The target, an AcrR-family DNA-binding transcriptional regulator from Bacillaceae, poses a problem of mixed chemistry. Its site combines nonpolar and aromatic side chains, which favor burial, with charged and polar groups that need water or a partner.

Target sequence: MTKTKDKIIQKSIEFISKYGYANFSIGNIAKELHISKGVVNYHFPQKELLLKTIITQFYEKAATYMGEHMELNTDAKRTLESYIESNLRFVSENKTETLALTEIVLNARNEDGKLIFMDEDKAVFKPLIEMFKYGQDVDKSFRKFSPEIMARAVRSVIDNFSSVIAKGEINDVDSVINDIKAIFDKATERSN

Starting binder, a 63-residue, three-helix minibinder: MEELEKEFEELAEAFEKTDNETARKIARKAKKKEKENPGNPHALITFLIVLYFMLKVIQIILK

Predicted complex (target, then binder):
Amino acid sequence: MTKTKDKIIQKSIEFISKYGYANFSIGNIAKELHISKGVVNYHFPQKELLLKTIITQFYEKAATYMGEHMELNTDAKRTLESYIESNLRFVSENKTETLALTEIVLNARNEDGKLIFMDEDKAVFKPLIEMFKYGQDVDKSFRKFSPEIMARAVRSVIDNFSSVIAKGEINDVDSVINDIKAIFDKATERSN
Amino acid sequence: MEELEKEFEELAEAFEKTDNETARKIARKAKKKEKENPGNPHALITFLIVLYFMLKVIQIILK
């Protein structure tokens, strides 16, 4: 990836996070970088390709972060706690990128008026569902409950607080992470 | 456990065949670590989480 291509990507992230998606254009990015529209279009012939690049880089960075920070030799309770912490910690360390991602997903539409990047895929729940099943049936970390409902609850809370954290509305991110972990620890624990 | 291992193998193999270099690197790293801890369900769950994040990347690239 060239230095100019990287500058276009980074400026676009900063612009979208600061001014919103509605104000974002190839022309505005070219102006911000003091380069021609032609230079931007050389690297990104369509605005959609630039948006795809921003989103894919975010999820690649998130996947790498999760792989580096989740605990591997543990039980299902620790895996759940680590999942919650790693997700929210990643957001707290990548607030600008998270804001830009949110703006793109909620606002970028095709010619038919449909959101291009809105995720309707249920694949994000599958590893959580398998973790809950394993913790219920095999390592006995968890009480009985619907694994799908619990997975959706975890993701809903993470997604909501990701927005709050990215907007800078949390002074003590560690305390919020610990409180959320405690909520789901209590919700999943066996009574004995 | 057999189902978890089967899903890991299928997803990791799919990502090794993709054009996305980051997805291939993550899949290879996950397979290496699974070999180091064979049959460890928490390692498998962790790498399924990571691979499912990469699935979003592939879906976006492919439209």
């Amino acid at each position: 990836m060239t230095k100019t291509k990287d500058k276009i990507i980074q400026k676009s992230i900063e612009f979208i996070s600061k001014y919103g998606y509605a104000n974002f254009s190839i022309g505005n990015i070219a102006k911000e970088l003091h380069i021609s529209k032609g230079v931007v279009n050389y690297h990104f012939p369509q605005k959609e390709l630039l948006l795809k690049t921003i989103i894919t880089q975010f999820y690649e960075k998130a996947a790498t972060y999760m792989g580096e920070h989740m605990e591997l030799n543990t039980d299902a309770k620790r895996t759940l706690e680590s999942y919650i912490e790693s997700n929210l910690r990643f957001v707290s360390e990548n607030k600008t990128e998270t804001l830009a991602l949110t703006e793109i997903v909620l606002n970028a539409r095709n010619e038919d008026g449909k959101l291009i990047f809105m995720d309707e895929d249920k694949a994000v729940f599958k590893p959580l569902i398998e973790m809950f099943k394993y913790g219920q049936d095999v390592d006995k970390s968890f009480r009985k409950f619907s694994p799908e409902i619990m997975a959706r609850a975890v993701r809903s809370v993470i997604d909501n607080f990701s927005s709050v954290i990215a907007k800078g509305e949390i002074n003590d991110v560690d305390s919020v992470i610990n409180d959320i972990k405690a909520i789901f620890d209590k919700a999943t624990e066996r009574s004995n | 456990m057999e189902e978890l291992e089967k899903e890991f193998e299928e997803l990791a193999e799919a990502f090794e065949k993709t054009d996305n270099e980051t997805a291939r690197k993550i899949a290879r790293k996950a397979k290496k670590k699974e070999k180091e801890n064979p049959g460890n369900p928490h390692a498998l769950i962790t790498f399924l989480i990571v691979l499912y994040f990469m699935l979003k990347v592939i879906q976006i690239i492919l439209k």

Nothing here is measured in a lab: structures and outcomes alike are computed. Every substitution is in the binder, and each mutant is built on and compared with the baseline, the best design so far.

## Mutant 1: K56->L

Q: Is K56->L an improvement over the baseline?

A: No, it is a predicted step backward. On helix 3, K56 lies against target Y59 and forms a salt bridge with target D119. Leucine touches the aspartate but cannot pair with its charge, and leaves the tyrosine. These losses probably outweigh a new hydrogen bond from the binder's K63 backbone to target K52.

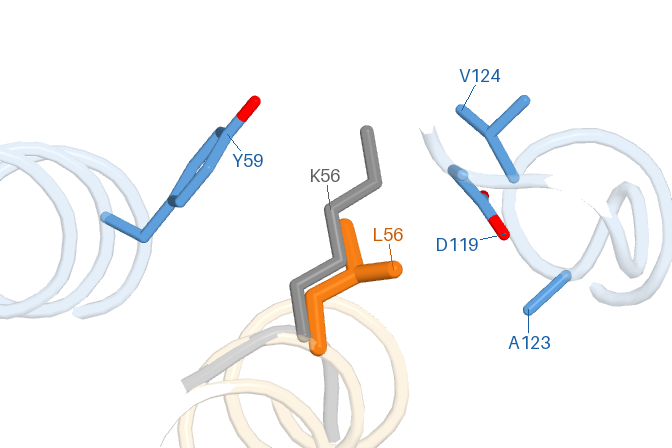
K56->L is shown with the old side chain gray, the new one orange, and target Y59, D119, A123 and V124 blue. These views use one predicted model apiece and draw its polar contacts as dashes; the text counts only contacts that most of the models share.

## Mutant 2: V50->A, V57->T

Q: How do V50->A and V57->T look for binding?

A: Poor; predicted binding deteriorates. On helix 3, V50 meets target M66 and G67, while V57 meets target T56, Y59 and E60. Both substitutions reduce nonpolar surface, but the mutant cannot be placed reliably, and neither can be blamed alone.

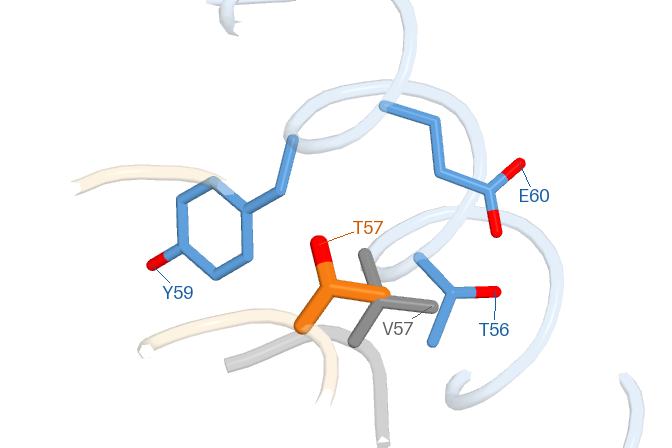
V57->T is shown with target T56, Y59 and E60.

## Mutant 3: N20->R, F53->M

Q: Would N20->R with F53->M disrupt binding?

A: Yes, predicted binding falls sharply. The binder's loop residue N20 hydrogen-bonds to target E60, and F53 on helix 3 rests against target A63 and M66. Both replacements are flexible, but no dependable structure shows which one matters.

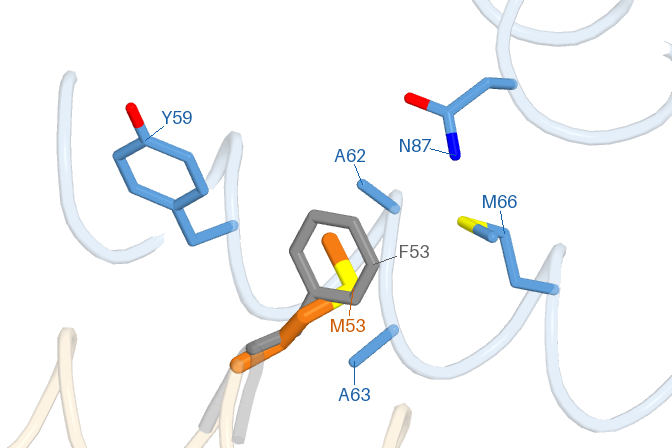
F53->M is shown with target Y59, A62, A63 and M66.

## Mutant 4: E7->I

Q: Does E7->I affect binding?

A: It seems to: modelled binding weakens greatly. E7, on helix 1, forms a salt bridge with target K126. Uncharged isoleucine cannot, which is a plausible cause, although the mutant's placement is uncertain.

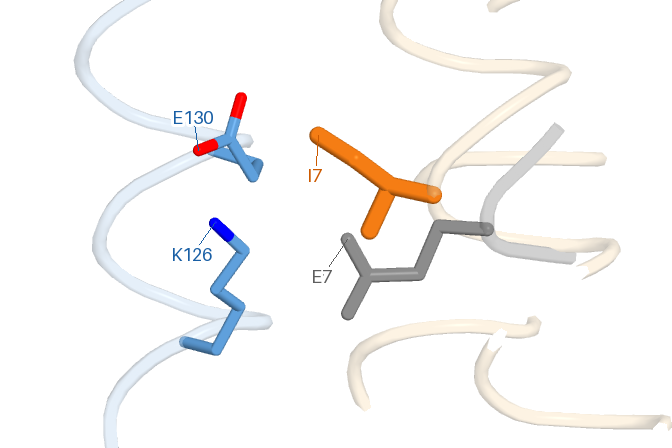
E7->I is shown with target K126 and E130.

## Mutant 5: K33->H, I49->M

Q: Do K33->H and I49->M improve on the baseline?

A: No, predicted binding is weaker. K33, on helix 2, only grazes target L72, whereas I49, on helix 3, nestles among target M70, Y83 and P127. Flexible methionine might fill that space less well, but the substitutions are not separated and their new contacts are unresolved.

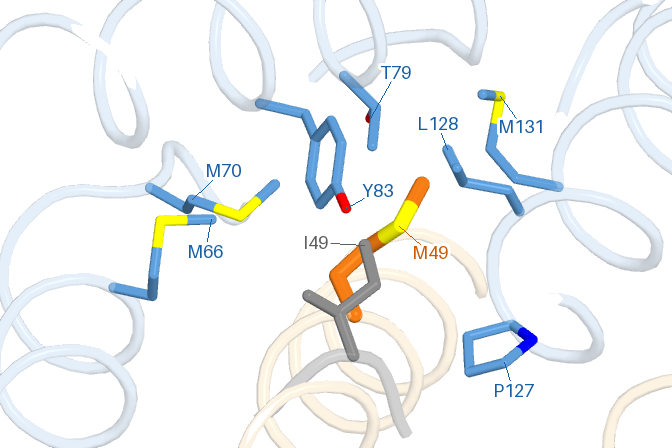
I49->M is shown with target M70, Y83, P127 and their neighbors.

## Mutant 6: V57->A

Q: How does V57->A look for binding?

A: Very poor; computed binding drops steeply. Alanine lacks the two methyl groups that help valine reach target T56, Y59 and E60. This baseline may depend on that packing, though no trustworthy structure of the mutant confirms it.

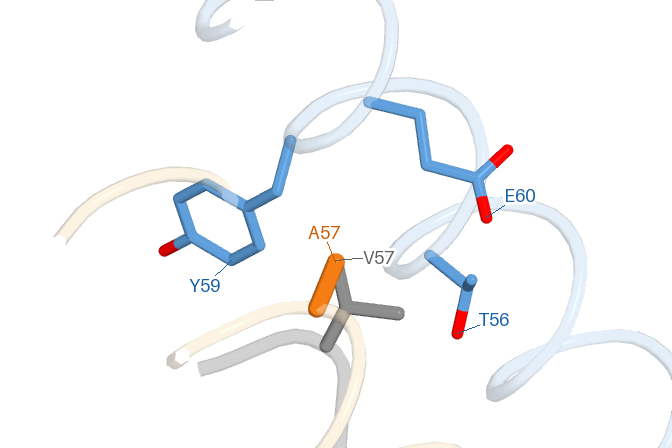
V57->A is shown with target T56, Y59 and E60.

## Mutant 7: F53->I

Q: Would F53->I disrupt binding?

A: No, it enhances predicted binding and joins the baseline. Isoleucine keeps phenylalanine's contact with target A63 and trades target M66 for Y59. A compact, branched side chain may fit this helix face better, even though binder Q59 loses its hydrogen bond to target D121 and binder I60 leaves target I55.

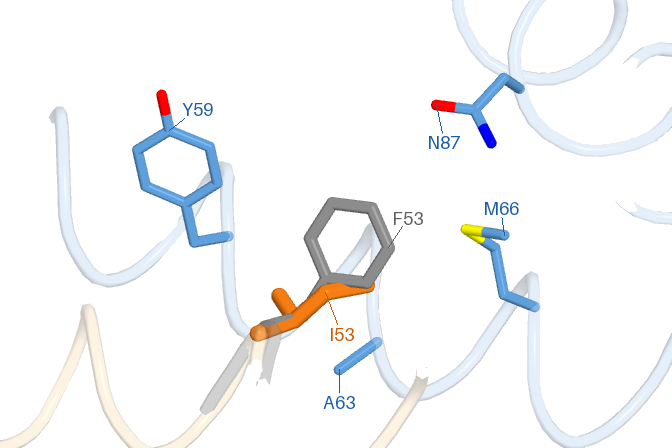
F53->I is shown with target Y59, A63, M66 and N87.

## Mutant 8: H42->T

Q: Does H42->T affect binding?

A: It seems to: predicted binding improves, and T42 is kept. Early in helix 3, histidine hydrogen-bonds to the target's T74 backbone. Threonine preserves that bond and the contacts with target T74, D75 and Y134, while releasing target N73, A76 and D139. Its smaller size may let the surfaces settle together: binder N37 gains a hydrogen bond to target N73, and binder I53 reaches target M66.

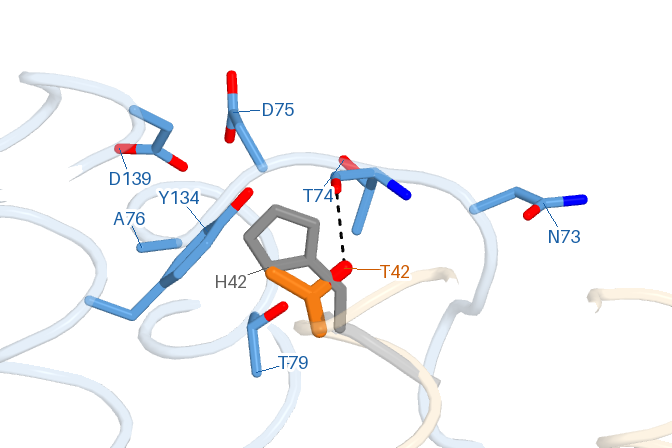
H42->T is shown with target N73, T74, D75, Y134 and D139.

## Mutant 9: N20->S

Q: Is N20->S an improvement over the baseline?

A: No, the prediction is a large step backward. Asparagine hydrogen-bonds to target E60, while serine, probably too short, makes no lasting target contact. Binder I26 also leaves target A63, and a new salt bridge between binder K29 and target E68 apparently cannot compensate.

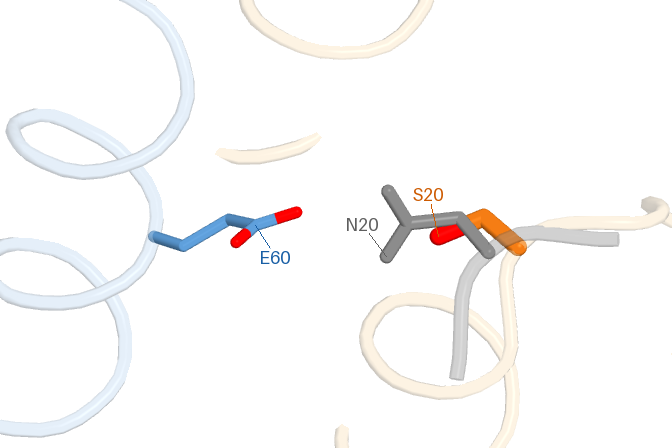
N20->S is shown with target E60.

## Mutant 10: A43->K

Q: How does A43->K look for binding?

A: Unremarkable, with predicted binding about unchanged, so A43 stays. On helix 3, alanine skims target L72, and the longer lysine lies against it. Binder I61 gains contact with target T56, but binder N40 loses its hydrogen bond to target N73, so the effects may cancel.

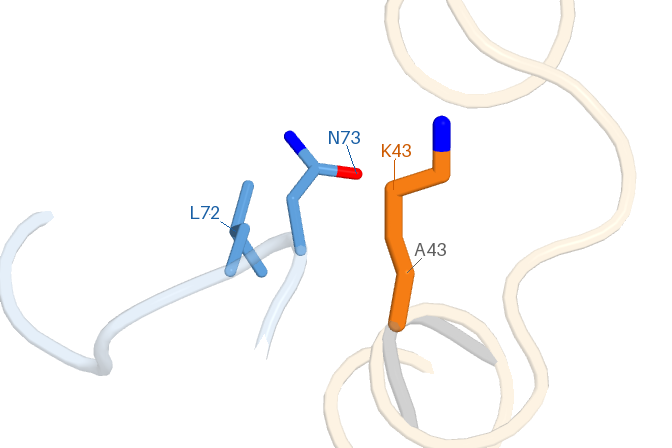
A43->K is shown with target L72 and N73.

## Mutant 11: M54->W

Q: Would M54->W disrupt binding?

A: Yes, severe disruption is predicted. On helix 3, tryptophan touches target E60 and A63 just as methionine does. However, binder N20 and T22 lose target E60, and binder I26 loses target A63, suggesting that the bulky ring wedges helix 2 away. Binder E3 also ends up near the like-charged target E130.

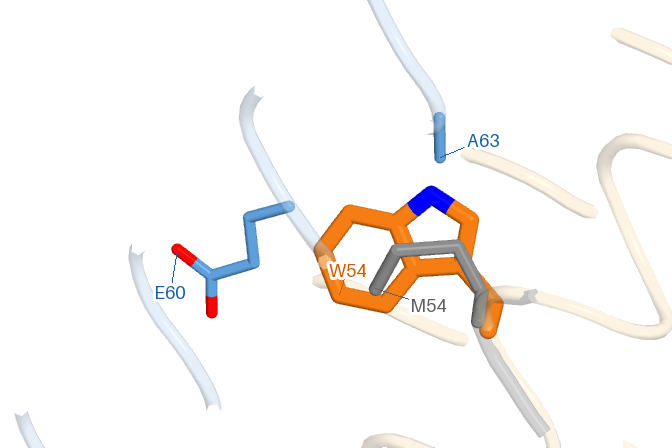
M54->W is shown with target E60 and A63.

## Mutant 12: N37->T, V57->W

Q: Do N37->T and V57->W affect binding?

A: They seem to: computed binding is far weaker. Threonine might miss the hydrogen bond from binder loop residue N37 to target N73, and tryptophan might crowd target T56, Y59 and E60. With no reliable placement, both explanations remain guesses.

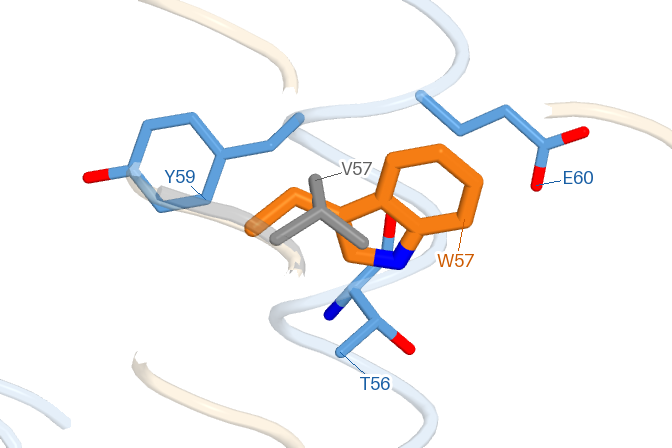
V57->W is shown with target T56, Y59 and E60.

## Mutant 13: N40->K, K56->E

Q: Do N40->K and K56->E improve on the baseline?

A: No, predicted binding declines. In the binder's loop, N40 hydrogen-bonds to target N73, which lysine merely brushes. E56 still touches target Y59 but replaces the salt bridge to target D119 with neighboring negative charges. Repulsion is plausible, though either substitution could contribute, and binder K63 gains a hydrogen bond to the target's I116 backbone.

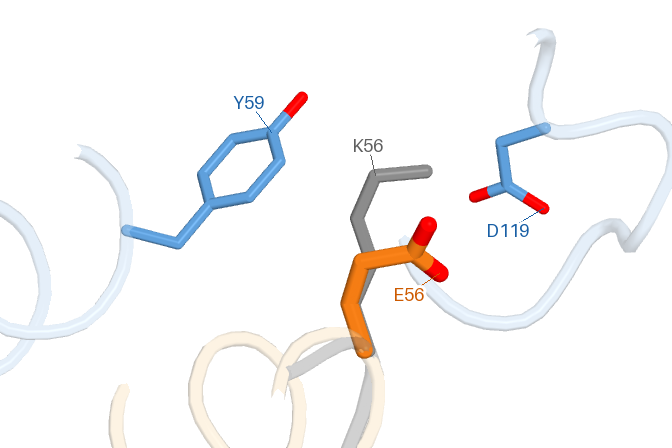
K56->E is shown with target Y59 and D119.

## Mutant 14: I61->M

Q: How does I61->M look for binding?

A: Promising: modelled binding improves, and M61 enters the baseline. Near the end of helix 3, isoleucine hardly reaches target T56, while methionine settles against it. The extra reach probably helps, although binder N40 now touches target N73 without hydrogen-bonding.

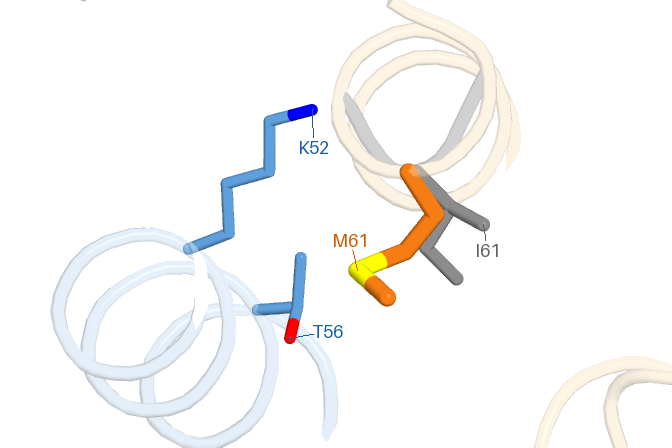
I61->M is shown with target K52 and T56.

## Mutant 15: V57->A, M61->Q

Q: Would V57->A with M61->Q disrupt binding?

A: No, predicted binding strengthens, and both are kept. A57 retains target T56 and Y59 but releases target E60. Where methionine rests on target T56, Q61 hydrogen-bonds to it through its own backbone. Binder I53 trades target Y59 for A62, and binder I60 gains target I55 and F117, while binder N40 and Y52 lose some packing.

V57->A alone fares badly on the starting design, so context appears to matter. Glutamine or the earlier substitutions may let the helix sit differently.

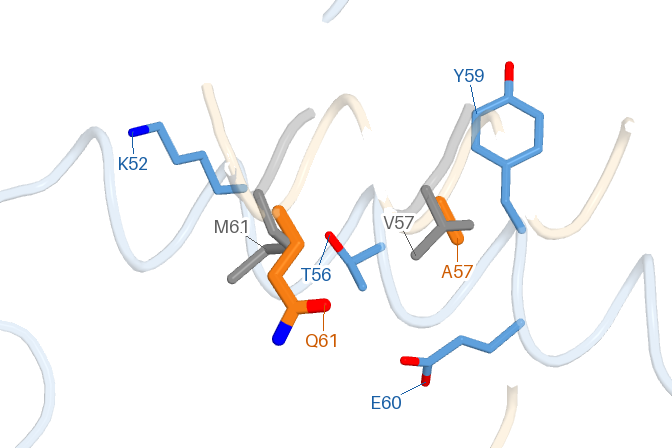
V57->A and M61->Q are shown with target K52, T56, Y59 and E60.

## What this target wants

Mutant 15 is the best design, predicted to bind far better than the start. Overall, it carries H42->T, F53->I, V57->A and I61->Q.

Final sequence: MEELEKEFEELAEAFEKTDNETARKIARKAKKKEKENPGNPTALITFLIVLYIMLKAIQIQLK

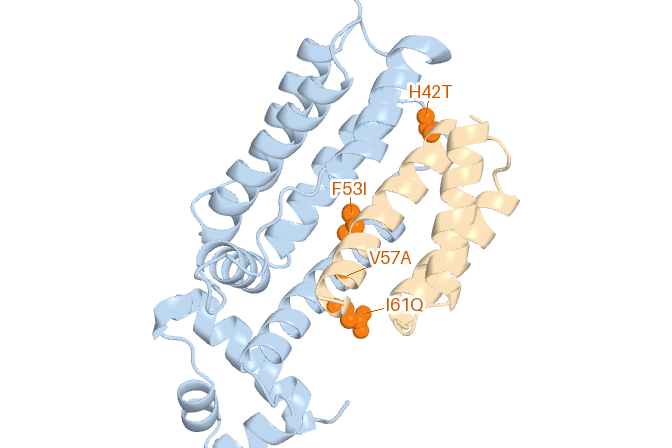
The final complex is shown with the target pale blue, the binder pale orange, and side chains that differ from the start as orange spheres.

The predictions favor a largely nonpolar face on binder helix 3, including I45, I49, V50, I53, M54 and I60. Moderate size seems useful: isoleucine beats phenylalanine at 53, threonine beats histidine at 42, and methionine beats tryptophan at 54.

Around that face, they favor matched polar partners: binder E7 with target K126, binder K56 with target D119, and binder N20 with target E60. They argue against removing or reversing those charges, shortening residue 20, or adding bulk at 54 and possibly 57. At 61, methionine is preferred to isoleucine, while glutamine there and alanine at 57 are supported only as a pair, alongside T42 and I53.